Student: The target is the Type I restriction modification DNA specificity domain-containing protein from Hyphomicrobiales.

Target sequence: MVALSKFALIATGVAPDKLRDDPVRFVQIRDLAGARRDLTIGERPLVARALPIQAGDILVAARGERTLAAEADEDLFGAYASLDLYLVRPEATRLDPSFLLAFLLLPQTGVRLRASTAGASLPRIARDDIAQLDLPDLPLERQRAIGQLARAHRTHRELLIHLAGRHAMAADLQILEALRVSTER

Starting minibinder: MDERFFRLLFSVYRRMYKELDILQDEMDKSRDSGKYTAEDRRIFRKVRREVNKGHNYFVKEYKR

The predicted pose of the binder on its target:
Amino acid sequence: MVALSKFALIATGVAPDKLRDDPVRFVQIRDLAGARRDLTIGERPLVARALPIQAGDILVAARGERTLAAEADEDLFGAYASLDLYLVRPEATRLDPSFLLAFLLLPQTGVRLRASTAGASLPRIARDDIAQLDLPDLPLERQRAIGQLARAHRTHRELLIHLAGRHAMAADLQILEALRVSTER
Amino acid sequence: MDERFFRLLFSVYRRMYKELDILQDEMDKSRDSGKYTAEDRRIFRKVRREVNKGHNYFVKEYKR
Repeated sequence: MVALSKFALIATGVAPDKLRDDPVRFVQIRDLAGARRDLTIGERPLVARALPIQAGDILVAARGERTLAAEADEDLFGAYASLDLYLVRPEATRLDPSFLLAFLLLPQTGVRLRASTAGASLPRIARDDIAQLDLPDLPLERQRAIGQLARAHRTHRELLIHLAGRHAMAADLQILEALRVSTER
Repeated sequence: MDERFFRLLFSVYRRMYKELDILQDEMDKSRDSGKYTAEDRRIFRKVRREVNKGHNYFVKEYKR
């Protein structure tokens, strides 16, 4: 097991500043969880720690009851993580982003990350807790196989959830029709 | 890639394929009923492609 900070850059996001001359987009927690994205527009940050999002980046929410994390897609490139997100940038030759995302989304990892927030009135995962997260030091090709499996499994699960919702809606309409028929006269 | 790891991954992909094949059959049988929308079918095809991509990657890594 090796600490995440040995395989990745970890940066705290920045608050969007009032737009002046140089508009850029900011990703907030709601943009990771929601079905749609509505990125905030603000002034390009000048602080050194502010990094534009690129391929391979993982965004990790600092708050919430469940671990919320996502691999950056093309829609997010060039945007900045907001204050309640961490940007995690794996070293490409040592850490596969899809493997890291799979590991972060494991329930056991979430319990570990939140262990130090017990009893806090406004719990927040500290940057150091993410940085000190122990990862298995696997060969990159093994990481990629696991990462691809996790991604496939996650997309399959999302389809099943989507269809279950549609089936529930269809069942509700059938119940409504039965009620309508039963009350005609 | 060792044989134990290969068998684990293979079994997981096999289970996903079986579930997708069952859903495919249901979607094909229900074309006239409108139970599944064109968007549902598009999402299904996207998911099948993603599963194939992951499966093909690990099979390539396992071949001698």

Tutor: Every structure and outcome here is a computed prediction, not a laboratory measurement.

Student: How does p.Tyr13Gln + p.Phe58Gly do?

Tutor: It scores below the start, which remains the running best. In the binder's first helix, Tyr13 lies against target Leu149 and hydrogen-bonds to its backbone, whereas glutamine only grazes it. In the second helix, glycine gives up Phe58's faint contact with target Ala145 and may loosen the fold. Either substitution could be responsible.

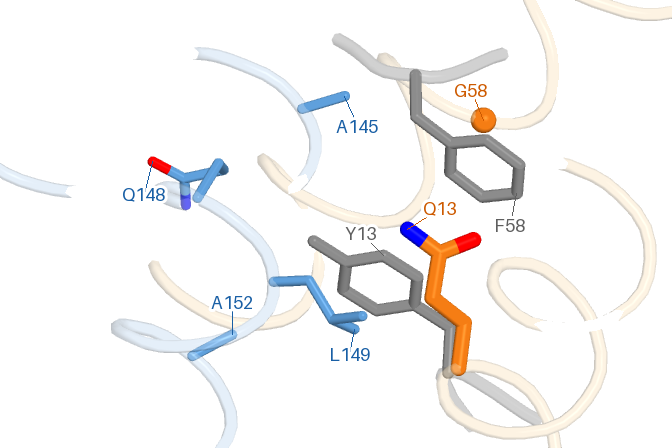
The p.Tyr13Gln + p.Phe58Gly sites, with old side chains gray, new ones orange, and target Ala145, Gln148, Leu149 and Ala152 blue. These views use one predicted model apiece and draw its polar contacts as dashes; the text follows the consensus of the predictions, so the two can differ.

Student: What about p.Met27Ser?

Tutor: It comes out about level and is not kept. Neither methionine nor serine makes lasting contact with the target from this first-helix position, which may explain the indifference.

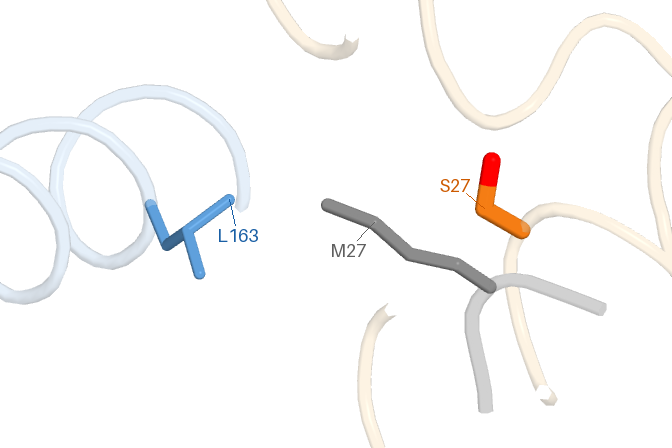
Substitution p.Met27Ser, shown with target Leu163.

Student: And p.Tyr57Phe?

Tutor: Another approximate tie, so the start stays. Both rings rest on target Arg144 and Ala145 from the second helix, and phenylalanine also reaches Gln148. The hydroxyl seems dispensable here.

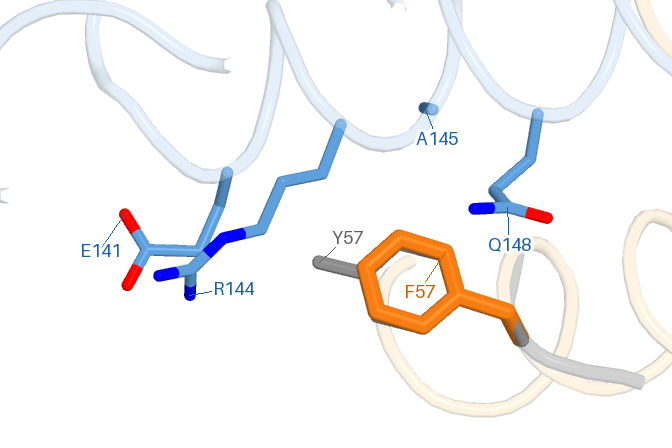
Substitution p.Tyr57Phe beside target Glu141, Arg144, Ala145 and Gln148.

Student: What does p.Glu61Leu do?

Tutor: It outperforms the start in silico and becomes the running best. Late in the second helix, Glu61 only brushes target Glu141, while leucine settles against it, and binder Arg64 gains a salt bridge to that same glutamate. Removing a negative charge beside an acidic target residue probably helps.

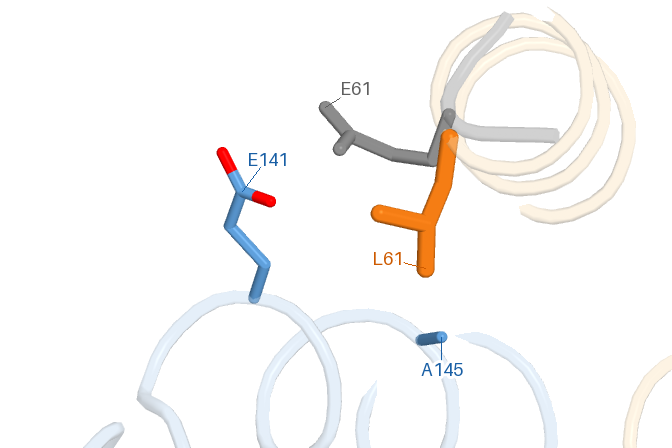
Substitution p.Glu61Leu with target Glu141 and Ala145.

Student: With Leu61 in place, how does p.Tyr13Phe fare?

Tutor: It scores far below the running best. The ring still meets target Leu149 and adds Ala152, but without a hydroxyl it cannot hydrogen-bond to the Leu149 backbone. Extra nonpolar contact apparently does not replace that polar group.

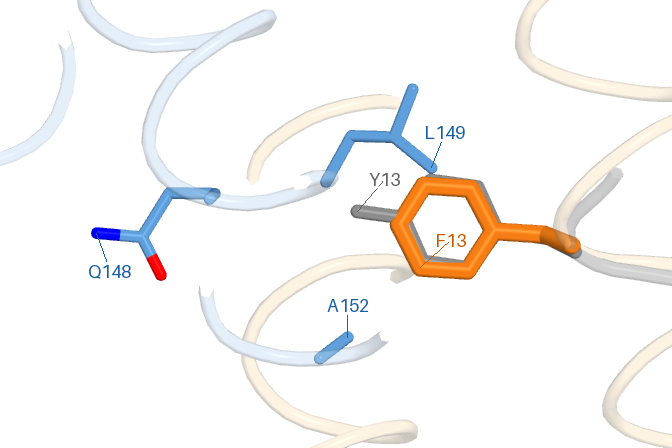
Substitution p.Tyr13Phe among target Gln148, Leu149 and Ala152.

Student: What happens with p.Leu23Ile?

Tutor: The result hardly moves, and Leu23 stays. Either isomer gives target Leu163 a hydrophobic partner on the first helix. Some other contacts go, including the hydrogen bond from binder Lys35's backbone to target Arg166, at no evident cost.

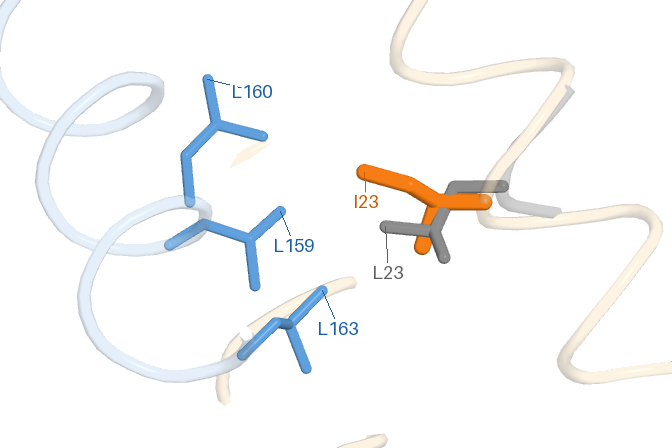
Substitution p.Leu23Ile with target Leu159, Leu160 and Leu163.

Student: And p.Arg64Lys?

Tutor: It roughly matches the running best without replacing it. At the binder's tail, lysine makes the same salt bridge to target Glu141 as arginine, so either positive side chain seems to serve.

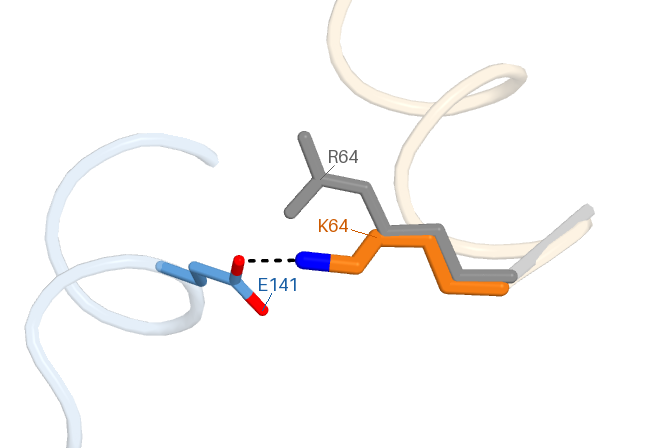
Substitution p.Arg64Lys beside target Glu141.

Student: How about p.Tyr13Phe + p.Tyr57Phe?

Tutor: This mutant underperforms by a wide margin in silico. Both rings keep their packing partners, but the hydrogen bond to target Leu149 is missing again. The single mutants point to position 13, since that substitution alone costs heavily, while the one at 57 is neutral in the starting design.

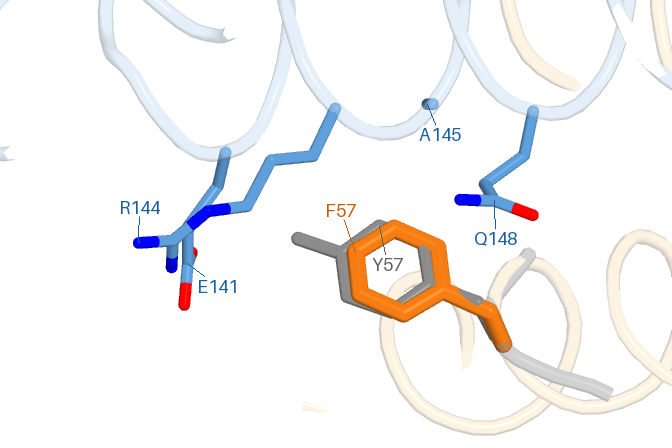
The pair's p.Tyr57Phe substitution, with target Glu141, Arg144, Ala145 and Gln148.

Student: What of p.Tyr57Trp?

Tutor: It scores below the running best. Tryptophan lies on target Arg144 and Ala145 just as tyrosine does, so the contacts do not explain the drop. The larger ring may fit less comfortably.

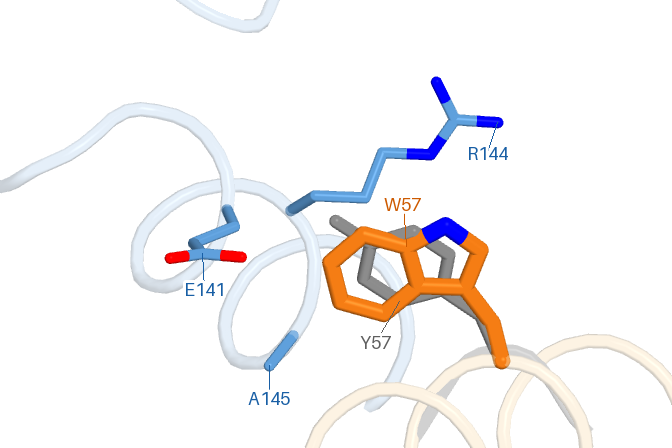
Substitution p.Tyr57Trp near target Glu141, Arg144 and Ala145.

Student: How does p.Val51Thr compare?

Tutor: It is about even, and valine stays. In the second helix, Val51 sits against target Ala152, which the more polar threonine scarcely reaches. Binder Tyr13 also loses its hydrogen bond without an apparent penalty, so that bond may not be the whole reason tyrosine is favored at 13.

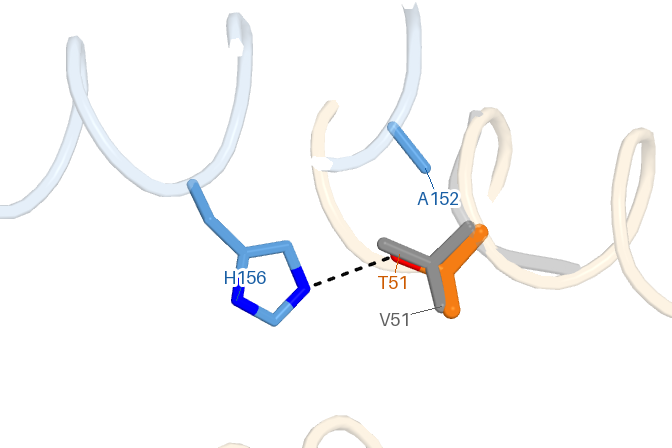
Substitution p.Val51Thr with target Ala152 and His156.

Student: And p.Asp2Tyr + p.Ile43Tyr?

Tutor: The pair underperforms the running best in silico. Early in the first helix, Asp2's salt bridge to target Arg142 gives way to simple packing. In the second, Tyr43 touches target Leu159 and His162, as isoleucine does. The lost charge pairing is a plausible cause, but the added bulk at 43 cannot be ruled out.

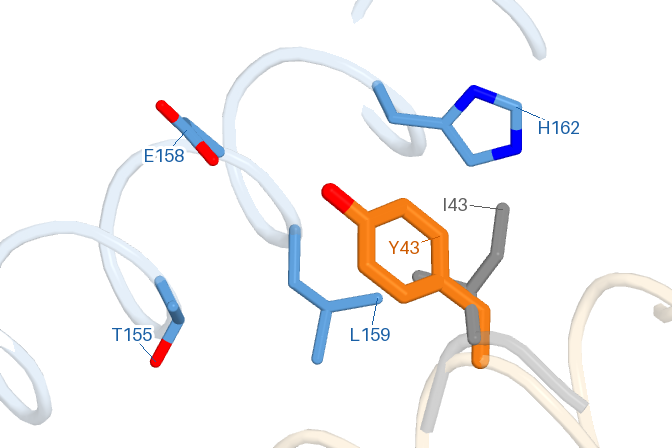
The pair's p.Ile43Tyr substitution, with target Thr155, Glu158, Leu159 and His162.

Student: What does p.Glu50Lys give?

Tutor: A mutant that scores below the running best. Both side chains lean on target Thr155 from the second helix. Elsewhere, binder Leu9 gains target Ala145 and binder Val12 loses target His153. That offers no clear explanation, though lysine may be unwelcome near the target's positive Arg151.

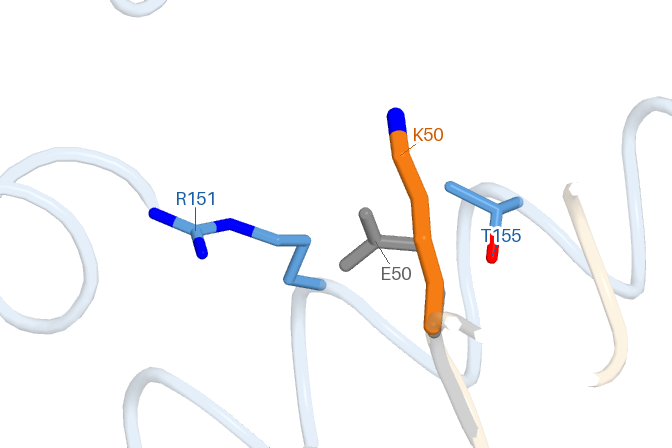
Substitution p.Glu50Lys beside target Arg151 and Thr155.

Student: What about p.Val47Ala?

Tutor: It scores above the running best and is carried forward. From the middle of the second helix, valine contacts target Thr155, His156 and Leu159, while alanine keeps Thr155 and Leu159. A smaller side chain may relieve crowding, and alanine also suits a helix better than branched valine.

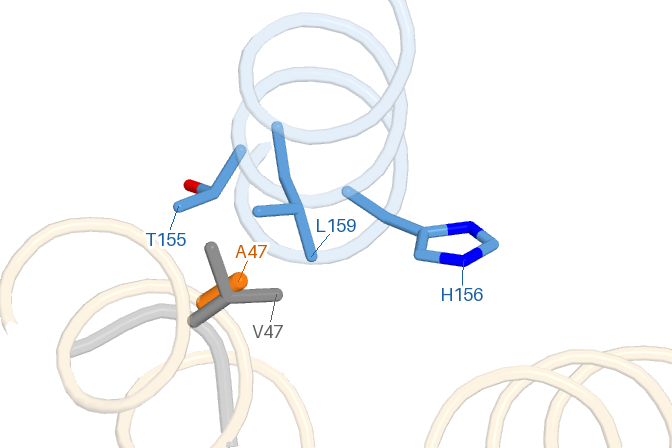
Substitution p.Val47Ala facing target Thr155, His156 and Leu159.

Student: On that background, how does p.Phe44Leu do?

Tutor: It underperforms in silico and is dropped. This second-helix position still touches target Leu159, but binder Met16 loses target His156 while binder Met27 picks up target Leu163. The aromatic ring may help hold the surrounding packing in place.

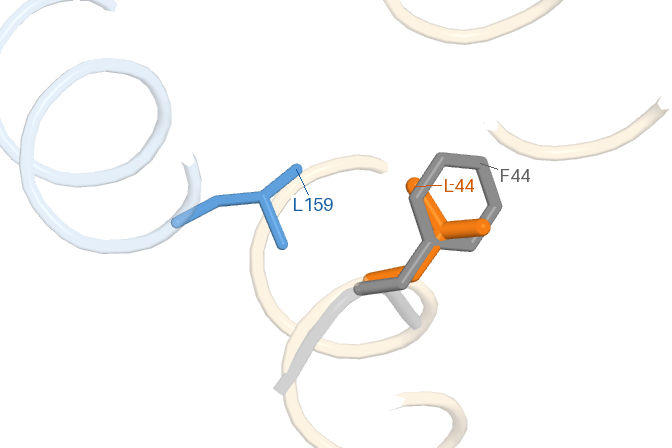
Substitution p.Phe44Leu with target Leu159.

Student: And p.Val12Tyr?

Tutor: There is little difference, so valine remains. On the first helix, tyrosine keeps target Leu149 but loses His153, while binder Leu9 gains target Ala145. The bigger side chain seems tolerated without bringing a benefit.

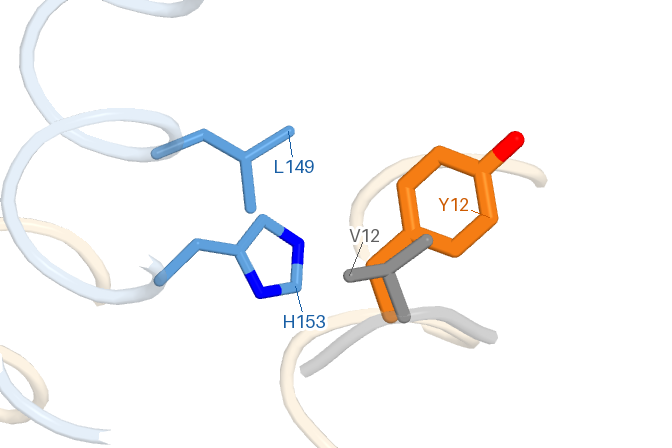
Substitution p.Val12Tyr near target Leu149 and His153.

Student: How does p.Leu23Ile + p.Phe44Tyr fare?

Tutor: It outperforms the running best in silico, and both substitutions are kept. Position 23 still meets target Leu159 and Leu163, and position 44 still meets Leu159. Packing is lost between binder Val12 and target His153, and between binder Asp40 and target Leu163, so the contacts leave the gain unexplained. Ile23 alone is neutral on an earlier background, which hints at Tyr44 or the combination, but no mutant isolates Tyr44.

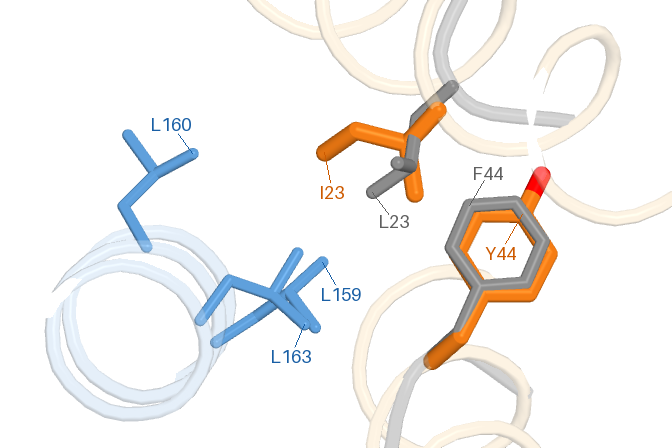
The p.Leu23Ile + p.Phe44Tyr sites, with target Leu159, Leu160 and Leu163.

Student: What happens with p.Phe58Leu?

Tutor: It scores above the running best and takes its place. Phe58 has no stable target contact in this background, whereas leucine lightly touches target Ala145. Binder Leu9 now rests on Ala145 too, and binder Tyr57 on target Gln148. Leucine may let its neighbors settle closer to the target.

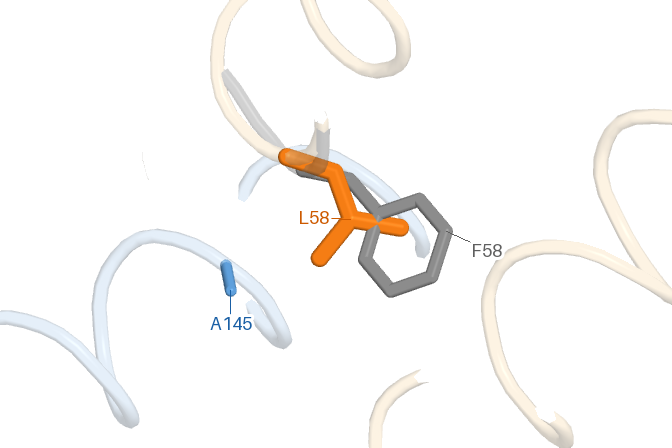
Substitution p.Phe58Leu beside target Ala145.

Student: And p.Asn52Asp?

Tutor: It is essentially a tie and is not adopted. Neither residue engages the target consistently from this second-helix position. At target Arg142, binder Asp2's salt bridge disappears and binder Met1 makes contact, perhaps offsetting the loss.

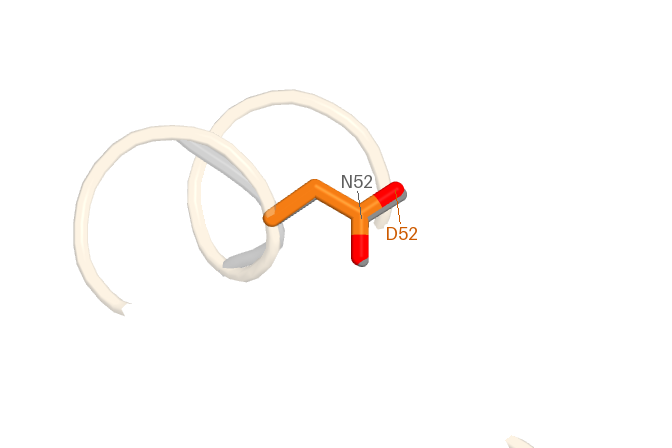
Substitution p.Asn52Asp, with no target residue near enough to draw.

Student: Which design is best overall?

Tutor: The one carrying p.Leu23Ile + p.Phe44Tyr + p.Val47Ala + p.Phe58Leu + p.Glu61Leu. It scores far above the start, and its interface is predicted with confidence.

Its sequence: MDERFFRLLFSVYRRMYKELDIIQDEMDKSRDSGKYTAEDRRIYRKARREVNKGHNYLVKLYKR

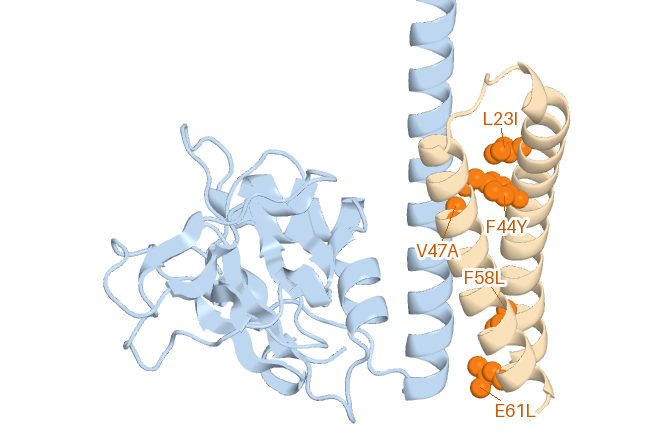
The whole final complex, with the target pale blue, the binder pale orange, and side chains that differ from the start as orange spheres.

Student: So what does this target want from a binder?

Tutor: The predictions favor two helices covering the target's helical stretch from Glu141 to Arg166, with a largely nonpolar center. Binder Phe5, Leu9, Val12, Met16 and Ile23 run along a strip that includes target Ala145, Leu149, Ala152, Leu159 and Leu163. The clearest preference is for tyrosine at binder position 13, with its hydroxyl reaching the target's Leu149 backbone. Salt bridges sit at the ends, joining binder Asp2 to target Arg142, binder Asp40 to target Arg166, and arginine or lysine at 64 to target Glu141.

On the binder's second helix, the predictions favor an aromatic ring at 44, a small alanine at 47, tyrosine or phenylalanine at 57, and leucine at 58 and 61. They argue against phenylalanine at 13, leucine at 44, lysine at 50, tryptophan at 57, and a glutamate at 61 beside target Glu141. Gln13 with Gly58, and Tyr2 with Tyr43, are disfavored as pairs.